User: The target is a C_GCAxxG_C_C family protein from Candidatus Scalindua sp.

Target sequence: MSFPERAKDNYIKGFACAESILHAIRDEGIIGKFPDEVLKCSSGFGTGIGGSGGICGAITGSVMSIGLKYGRVDVNGHNKQTFEKVSEFLEGFQKRYHKQNCIDLTKTWREKGKFKTPERKKFCSAIVQFAASVLERIL

Starting minibinder: MLERLERIRRKIETATEEEAEAVWDELFDADEEMIKNGEDLVEEVDELFAMMLDNFDPEDELDQ

Structure prediction before any mutation:
């Protein structure tokens, strides 16, 4: 099972978008070992940051993953490469999905009262899978 | 891919409610293939998703 397919499967199982990506990173060994606390940190980003309709969890989870590999813990460390990798990710993500916020990506579903349906869940799982495919080329 | 999307459009316009699940599957599969092939037909695919939602109501999973 590929890394993007693992991320999609995690979402279908019930993980939120960001969790789905971080769990797939860990399960496929994309970055190597990292503490379980990182997975916990991804939990609040579901449904556009705690259900607010904000930035899609497929994006925030991918940004967390980039930070795991390229980020800094010292203010004197370089952060330019991390920003460049995030910009590359967003550029790749925008090739399929022209919005970044959960509320905008799911707008038609919400307007039709169909947000809580298996088809909308499958739609979002495709977003997670695509984000993971972009992330795979960057990491 | 344009010919595939046009065939799906016609199915959306003519399919019965019983056929809707198969049309959903075709649409999701076409979206995935478009992405895999690097094709820039996003607006066409997104229009078809909107048409499916107008013509067929997905069942509410929480009520079943």
């Amino acid at each position: 099972m590929s890394f993007p397919e693992r991320a999609k499967d995690n979402y279908i199982k019930g993980f939120a978008c960001a969790e789905s990506i971080l769990h797939a990173i860990r399960d496929e060994g994309i970055i190597g070992k990292f503490p379980d606390e990182v997975l916990k940190c991804s939990s609040g980003f579901g449904t556009g940051i705690g259900g607010s309709g904000g930035i899609c969890g497929a994006i925030t989870g991918s940004v967390m993953s980039i930070g795991l590999k390229y980020g800094r813990v010292d203010v004197n460390g370089h952060n330019k490469q991390t920003f460049e990798k995030v910009s590359e990710f967003l550029e790749g993500f925008q090739k399929r999905y022209h919005k970044q916020n959960c509320i905008d990506l799911t707008k038609t579903w919400r307007e039709k009262g169909k947000f809580k349906t298996p088809e909308r869940k499958k739609f979002c799982s495709a977003i997670v899978q695509f984000a993971a495919s972009v992330l795979e080329r960057i990491l | 891919m344009l010919e595939r999307l046009e065939r799906i459009r016609r199915k959306i316009e003519t399919a019965t409610e019983e056929e809707a699940e198969a049309v959903w599957d075709e649409l999701f599969d076409a979206d995935e293939e478009m992405i895999k092939n690097g094709e820039d037909l996003v607006e066409e695919v997104d229009e078809l998703f909107a048409m499916m939602l107008d013509n067929f109501d997905p069942e509410d999973e929480l009520d079943q």

All structures and outcomes here come from computational prediction, with nothing measured in an assay.

The first trial is p.Leu62Gln, in a loop of the binder. What happens?

Reply: The starting binder has no reliable placement on the target, so Leu62 has no known partners. Computed binding stays about level. Glutamine leaves the placement unresolved, and the starting sequence remains the working design.

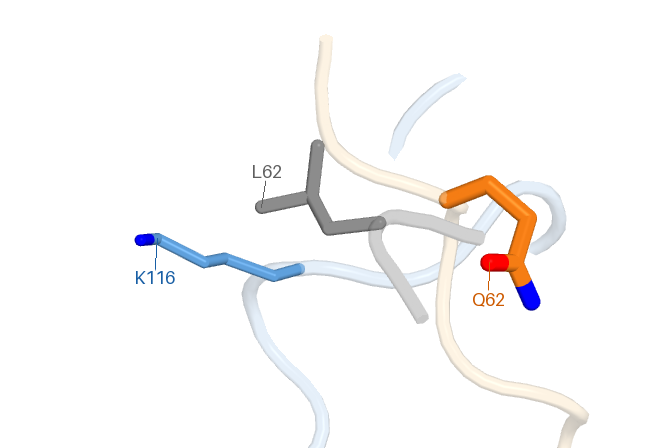
Binder mutation p.Leu62Gln near target Lys116, with the old side chain gray, the new one orange and target residues blue. Throughout, dashed lines are the polar contacts of just the one model drawn; some don't hold up in repeat predictions, and the text doesn't count them.

User: What about p.Leu53Asp, in the binder's third helix?

Reply: What Leu53 touches is uncertain. Computed binding goes down, and the mutation is dropped. Aspartate has no dependable contacts either, but a charge in place of leucine may remove useful hydrophobic surface or weaken the helix.

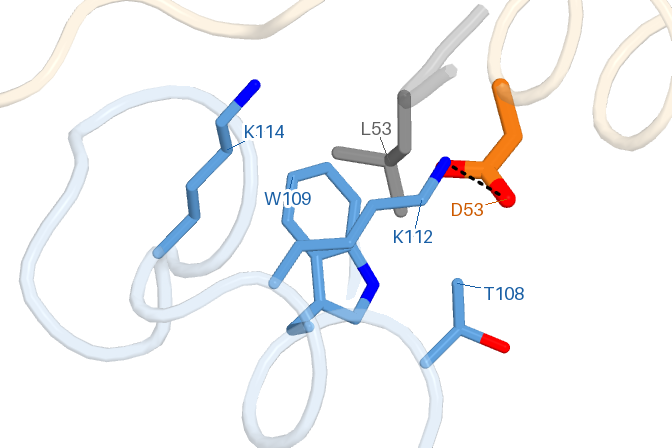
Mutation p.Leu53Asp with target Thr108, Trp109, Lys112 and Lys114.

User: And p.Pro58Val, in a loop?

Reply: No contacts can be assigned to Pro58. There is little change in computed binding, so proline stays. Valine allows the backbone more freedom, but no clear binding arrangement emerges.

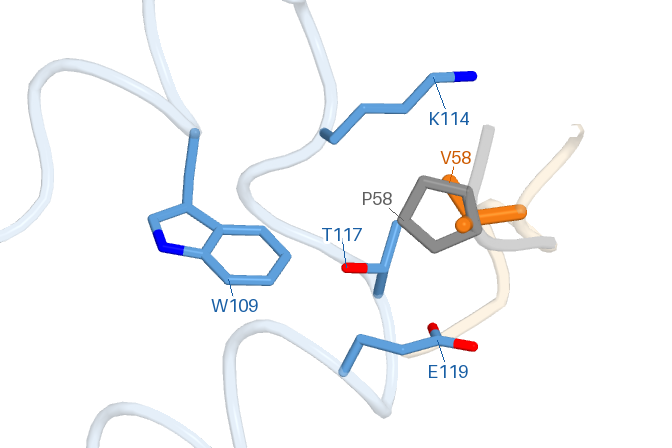
Mutation p.Pro58Val with target Trp109, Lys114, Thr117 and Glu119.

User: What does p.Glu61Asp do, further along that loop?

Reply: The partners of Glu61 are unknown at this stage. Computed binding holds steady, and glutamate is retained. Carrying the same charge on a shorter side chain leaves the docking just as uncertain.

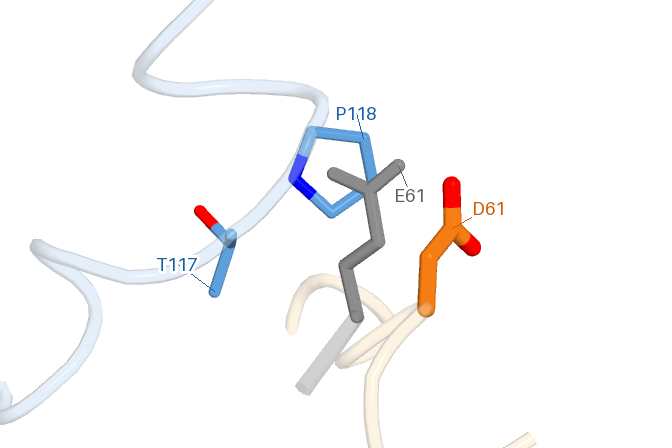
Mutation p.Glu61Asp with target Thr117 and Pro118.

User: How does p.Asp46Tyr fare in the third helix?

Reply: Asp46 has no trustworthy contacts to compare against. The trial leaves computed binding about where it is. Tyrosine does rest against target Phe123, but that aromatic contact apparently adds too little, and it is not carried forward.

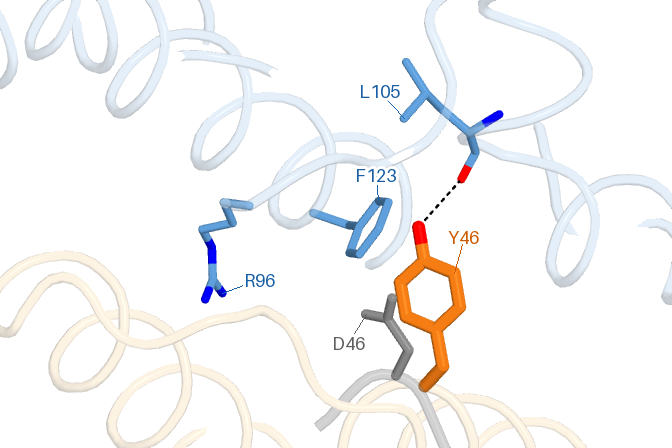
Mutation p.Asp46Tyr with target Arg96, Leu105 and Phe123.

User: In the second helix, what comes of p.Trp24Asp?

Reply: Trp24 cannot be placed against the target with any certainty. With aspartate, computed binding goes down, so tryptophan stays. The variant offers no reliable contacts to explain this, though losing a large aromatic surface could cost packing within the binder or against the target.

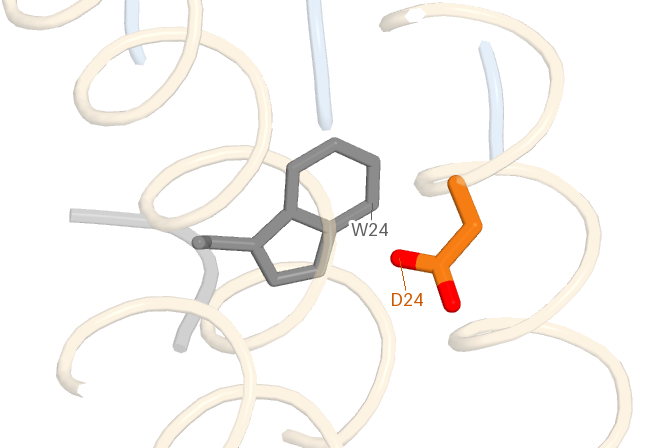
Mutation p.Trp24Asp, with the old binder laid onto the new pose.

User: Back in the loop, what about p.Pro58Phe?

Reply: Pro58 still has no established partners. Computed binding hardly moves, and proline is kept. Like valine, the larger hydrophobic side chain fails to settle the binder in one place.

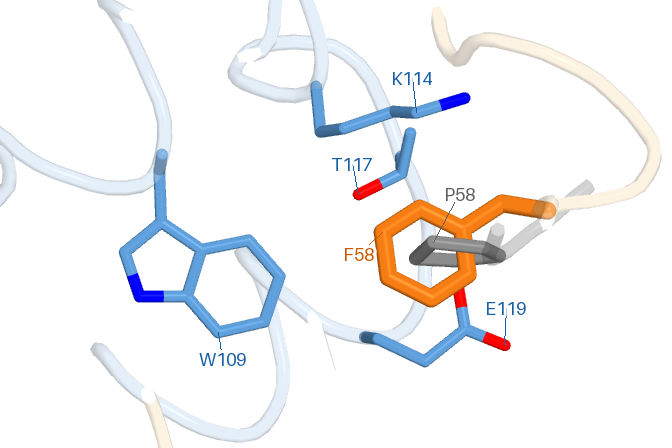
Mutation p.Pro58Phe with target Trp109, Lys114, Thr117 and Glu119.

User: And p.Met34Ile, in the second helix?

Reply: Whether Met34 meets the target is unclear. Computed binding is essentially unchanged. Exchanging a flexible hydrophobic side chain for a branched one leaves the interface undefined, and methionine remains.

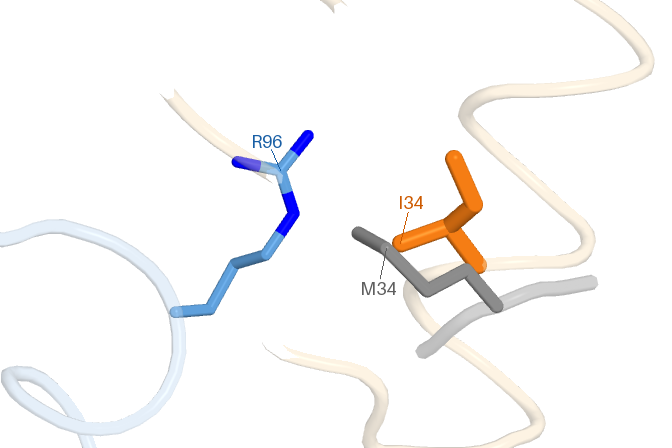
Mutation p.Met34Ile with target Arg96.

User: What happens next door, with p.Ile35Val?

Reply: The contacts of Ile35 are likewise unresolved. Computed binding comes out much the same. Trimming one carbon brings no clearer placement, so the working design is still the starting sequence.

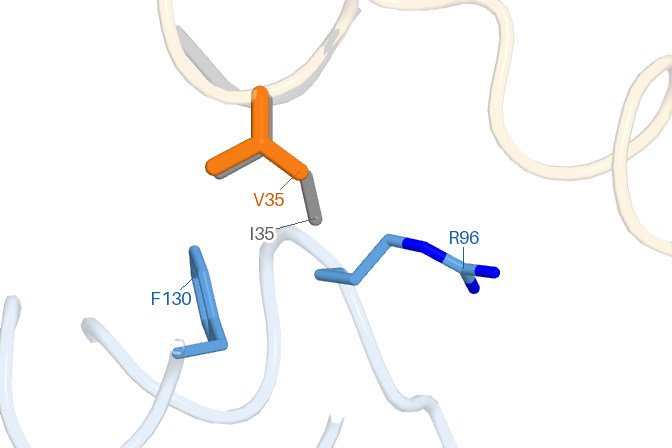
Mutation p.Ile35Val with target Arg96 and Phe130.

User: What about p.Asp31Tyr, in the same helix?

Reply: Asp31 has no identifiable partner. Computed binding goes up sharply, and this variant becomes the working design. Tyr31 hydrogen bonds to target Tyr97 and to the backbone of target Phe123, while lying against target Phe123 and Ala126. Tyrosine probably suits this spot because its ring covers a nonpolar patch while its hydroxyl can satisfy nearby polar groups, a combination aspartate cannot offer.

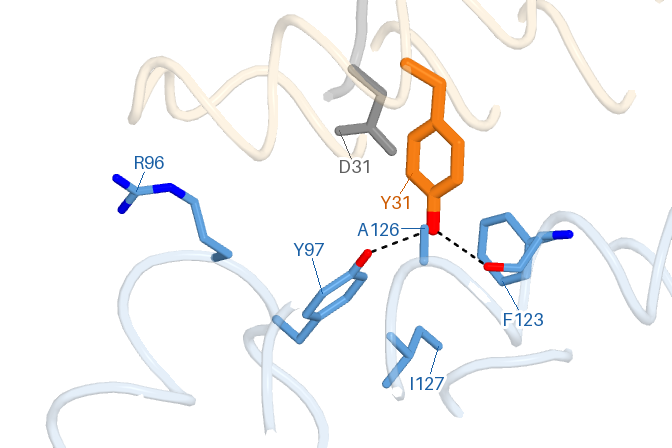
Mutation p.Asp31Tyr with target Arg96, Tyr97, Phe123, Ala126 and Ile127.

User: On that background, what does the loop mutation p.Glu39Gln do?

Reply: Glu39 only grazes target Arg96. Computed binding stays level, and glutamate is kept. Glutamine makes similarly faint contact, suggesting that the charge here matters little. A salt bridge appears between binder Asp60 and target Lys114, without evident benefit.

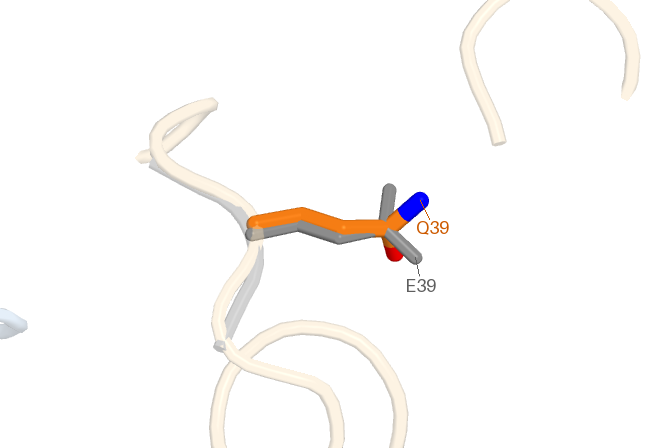
Close-up of binder mutation p.Glu39Gln.

User: How about p.Ala50Met, in the third helix?

Reply: Ala50 lightly brushes target Thr108 and Lys112. Computed binding goes down, so alanine stays. Methionine presses against target Thr108, and the binder's loop gains bonds from Pro58 and Asp60 to target Lys114 and from Glu61 to target Lys116. However, the backbone of binder Ile35 loses its hydrogen bond to target Arg96. The extra bulk may shift the binder, favoring one end of the interface at the other's expense.

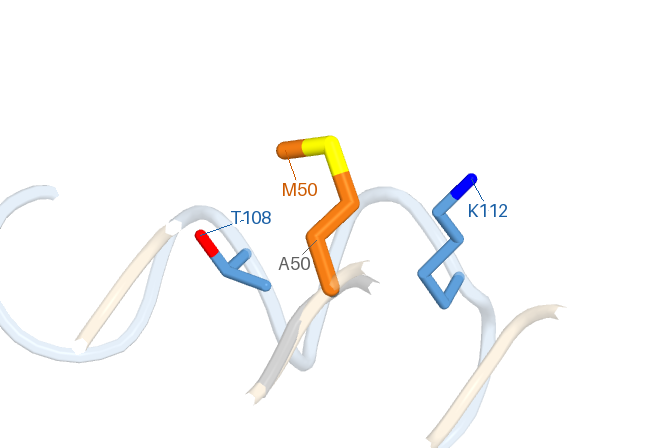
Mutation p.Ala50Met with target Thr108 and Lys112.

User: What comes of p.Glu32Phe, in the second helix?

Reply: Glu32 forms a salt bridge with target Lys8. The mutation sends computed binding up and joins the working design. Phe32 lies against target Lys8, Lys122 and Ala126. Elsewhere, the backbone of binder Gly38 gains a hydrogen bond to target Arg96, and binder Val42 meets target Tyr97. Lysine has a long hydrocarbon stem, and covering such stems and the nearby alanine plausibly outweighs the lost charge pair.

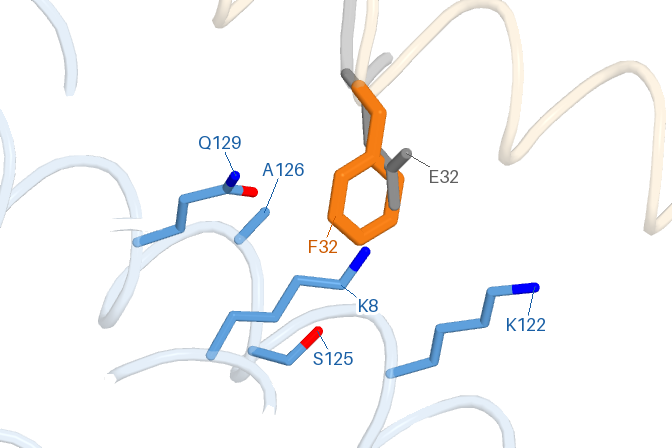
Mutation p.Glu32Phe with target Lys8, Lys122, Ser125, Ala126 and Gln129.

User: And p.Val42Ile, in the third helix?

Reply: Val42 sits against target Arg96 and Tyr97. Computed binding goes up, and the working design takes on isoleucine. Ile42 packs against target Tyr97 alone, while binder Tyr31 gains packing with that same residue and binder Glu61 with target Thr117. The added carbon may improve the fit around the target's tyrosine.

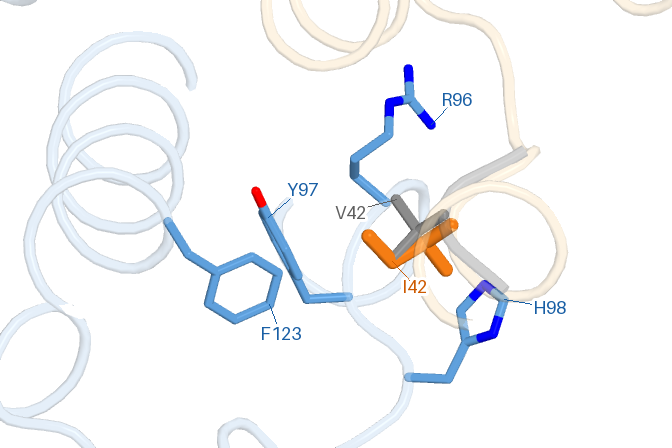
Mutation p.Val42Ile with target Arg96, Tyr97, His98 and Phe123.

User: What does the charge reversal p.Glu59Lys do in the loop?

Reply: Glu59 makes only glancing contact with target Thr117 and Pro118. No real change in computed binding follows, so glutamate remains. Lysine finds no lasting partner, which suggests that this position mostly faces solvent.

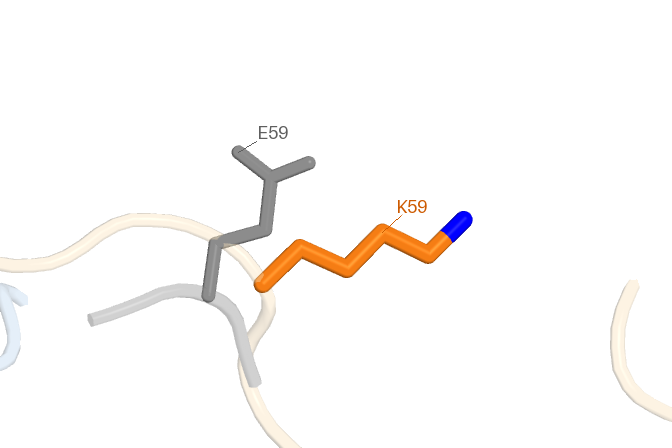
Close-up of binder mutation p.Glu59Lys.

User: What about p.Asp57Glu, nearby?

Reply: Asp57 makes a salt bridge with target Lys114. Computed binding is about the same, and aspartate is retained. Glutamate preserves the bridge and adds packing against that lysine, while binder Glu61 loses its packing with target Thr117. Either acid seems able to serve here.

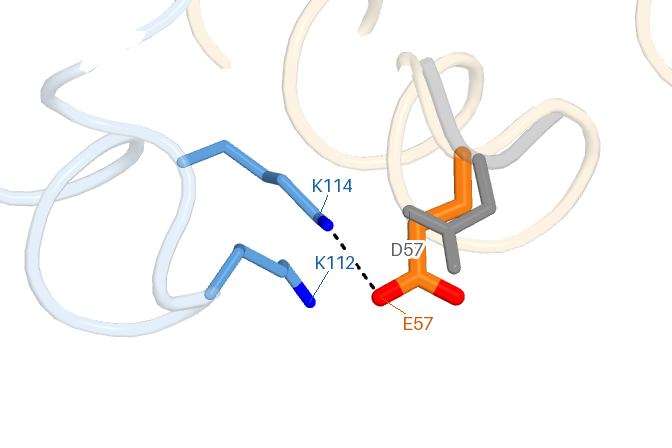
Mutation p.Asp57Glu with target Lys112 and Lys114.

User: And p.Glu61Gln, in the same loop?

Reply: Glu61 shares a backbone-to-backbone hydrogen bond with target Lys116 and rests against target Lys116, Thr117 and Pro118. Computed binding holds steady, so the mutation is set aside. Glutamine keeps the hydrogen bond but packs only against target Pro118, and binder Leu62 gains its own backbone bond to target Lys116. This stretch probably relies more on its backbone than on this charge.

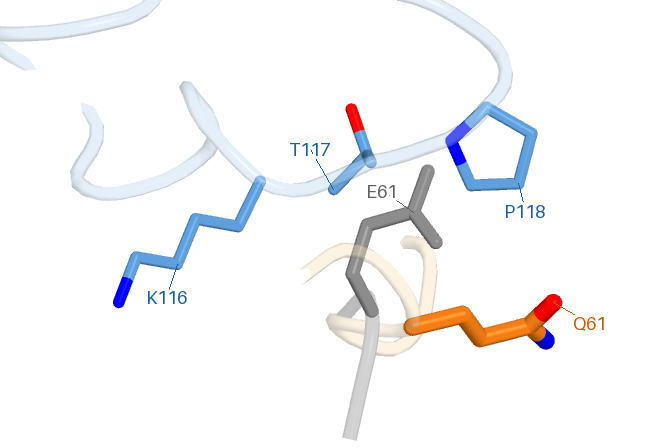
Mutation p.Glu61Gln with target Lys116, Thr117 and Pro118.

User: Which design is best overall?

Reply: It is the working design carrying p.Asp31Tyr, p.Glu32Phe and p.Val42Ile. Its computed binding is far above that of the start, and its interface is predicted with confidence.

Final sequence: MLERLERIRRKIETATEEEAEAVWDELFDAYFEMIKNGEDLIEEVDELFAMMLDNFDPEDELDQ

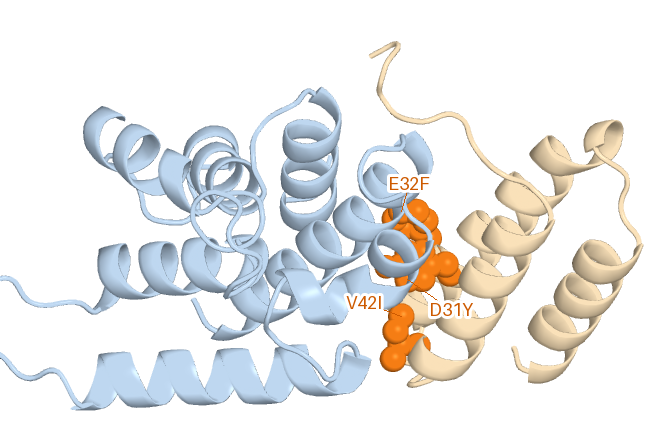
The final complex, with the target pale blue, the binder pale orange and side chains that differ from the start as orange spheres.

User: What does this target want from a binder?

Reply: The predictions favor aromatic and hydrophobic side chains over target Tyr97, Phe123 and Ala126. On the binder, that means a hydrogen-bonding tyrosine at 31, which brings the largest computed gain, phenylalanine at 32 and isoleucine at 42. In the final model, binder Trp24, Phe28, Phe49 and Leu53 extend this surface across target Trp109 and Phe123, and binder Ile35 reaches target Arg96, Tyr97 and Phe130.

Around that core, the model pairs acids with lysines: binder Asp54 with target Lys112, and binder Asp57 and Asp60 with target Lys114. Binder Asp40 and Asp46 hydrogen bond to target His98 and Thr108, respectively, and loop backbones bond to target Arg96, Lys114 and Lys116. Many of these contacts are not tested individually.

The predictions argue against aspartate at binder positions 24 and 53, and against methionine in place of the small Ala50. The loop mutations tried leave computed binding about level, so the clearest preference is for well-fitted nonpolar surface on the binder's second and third helices.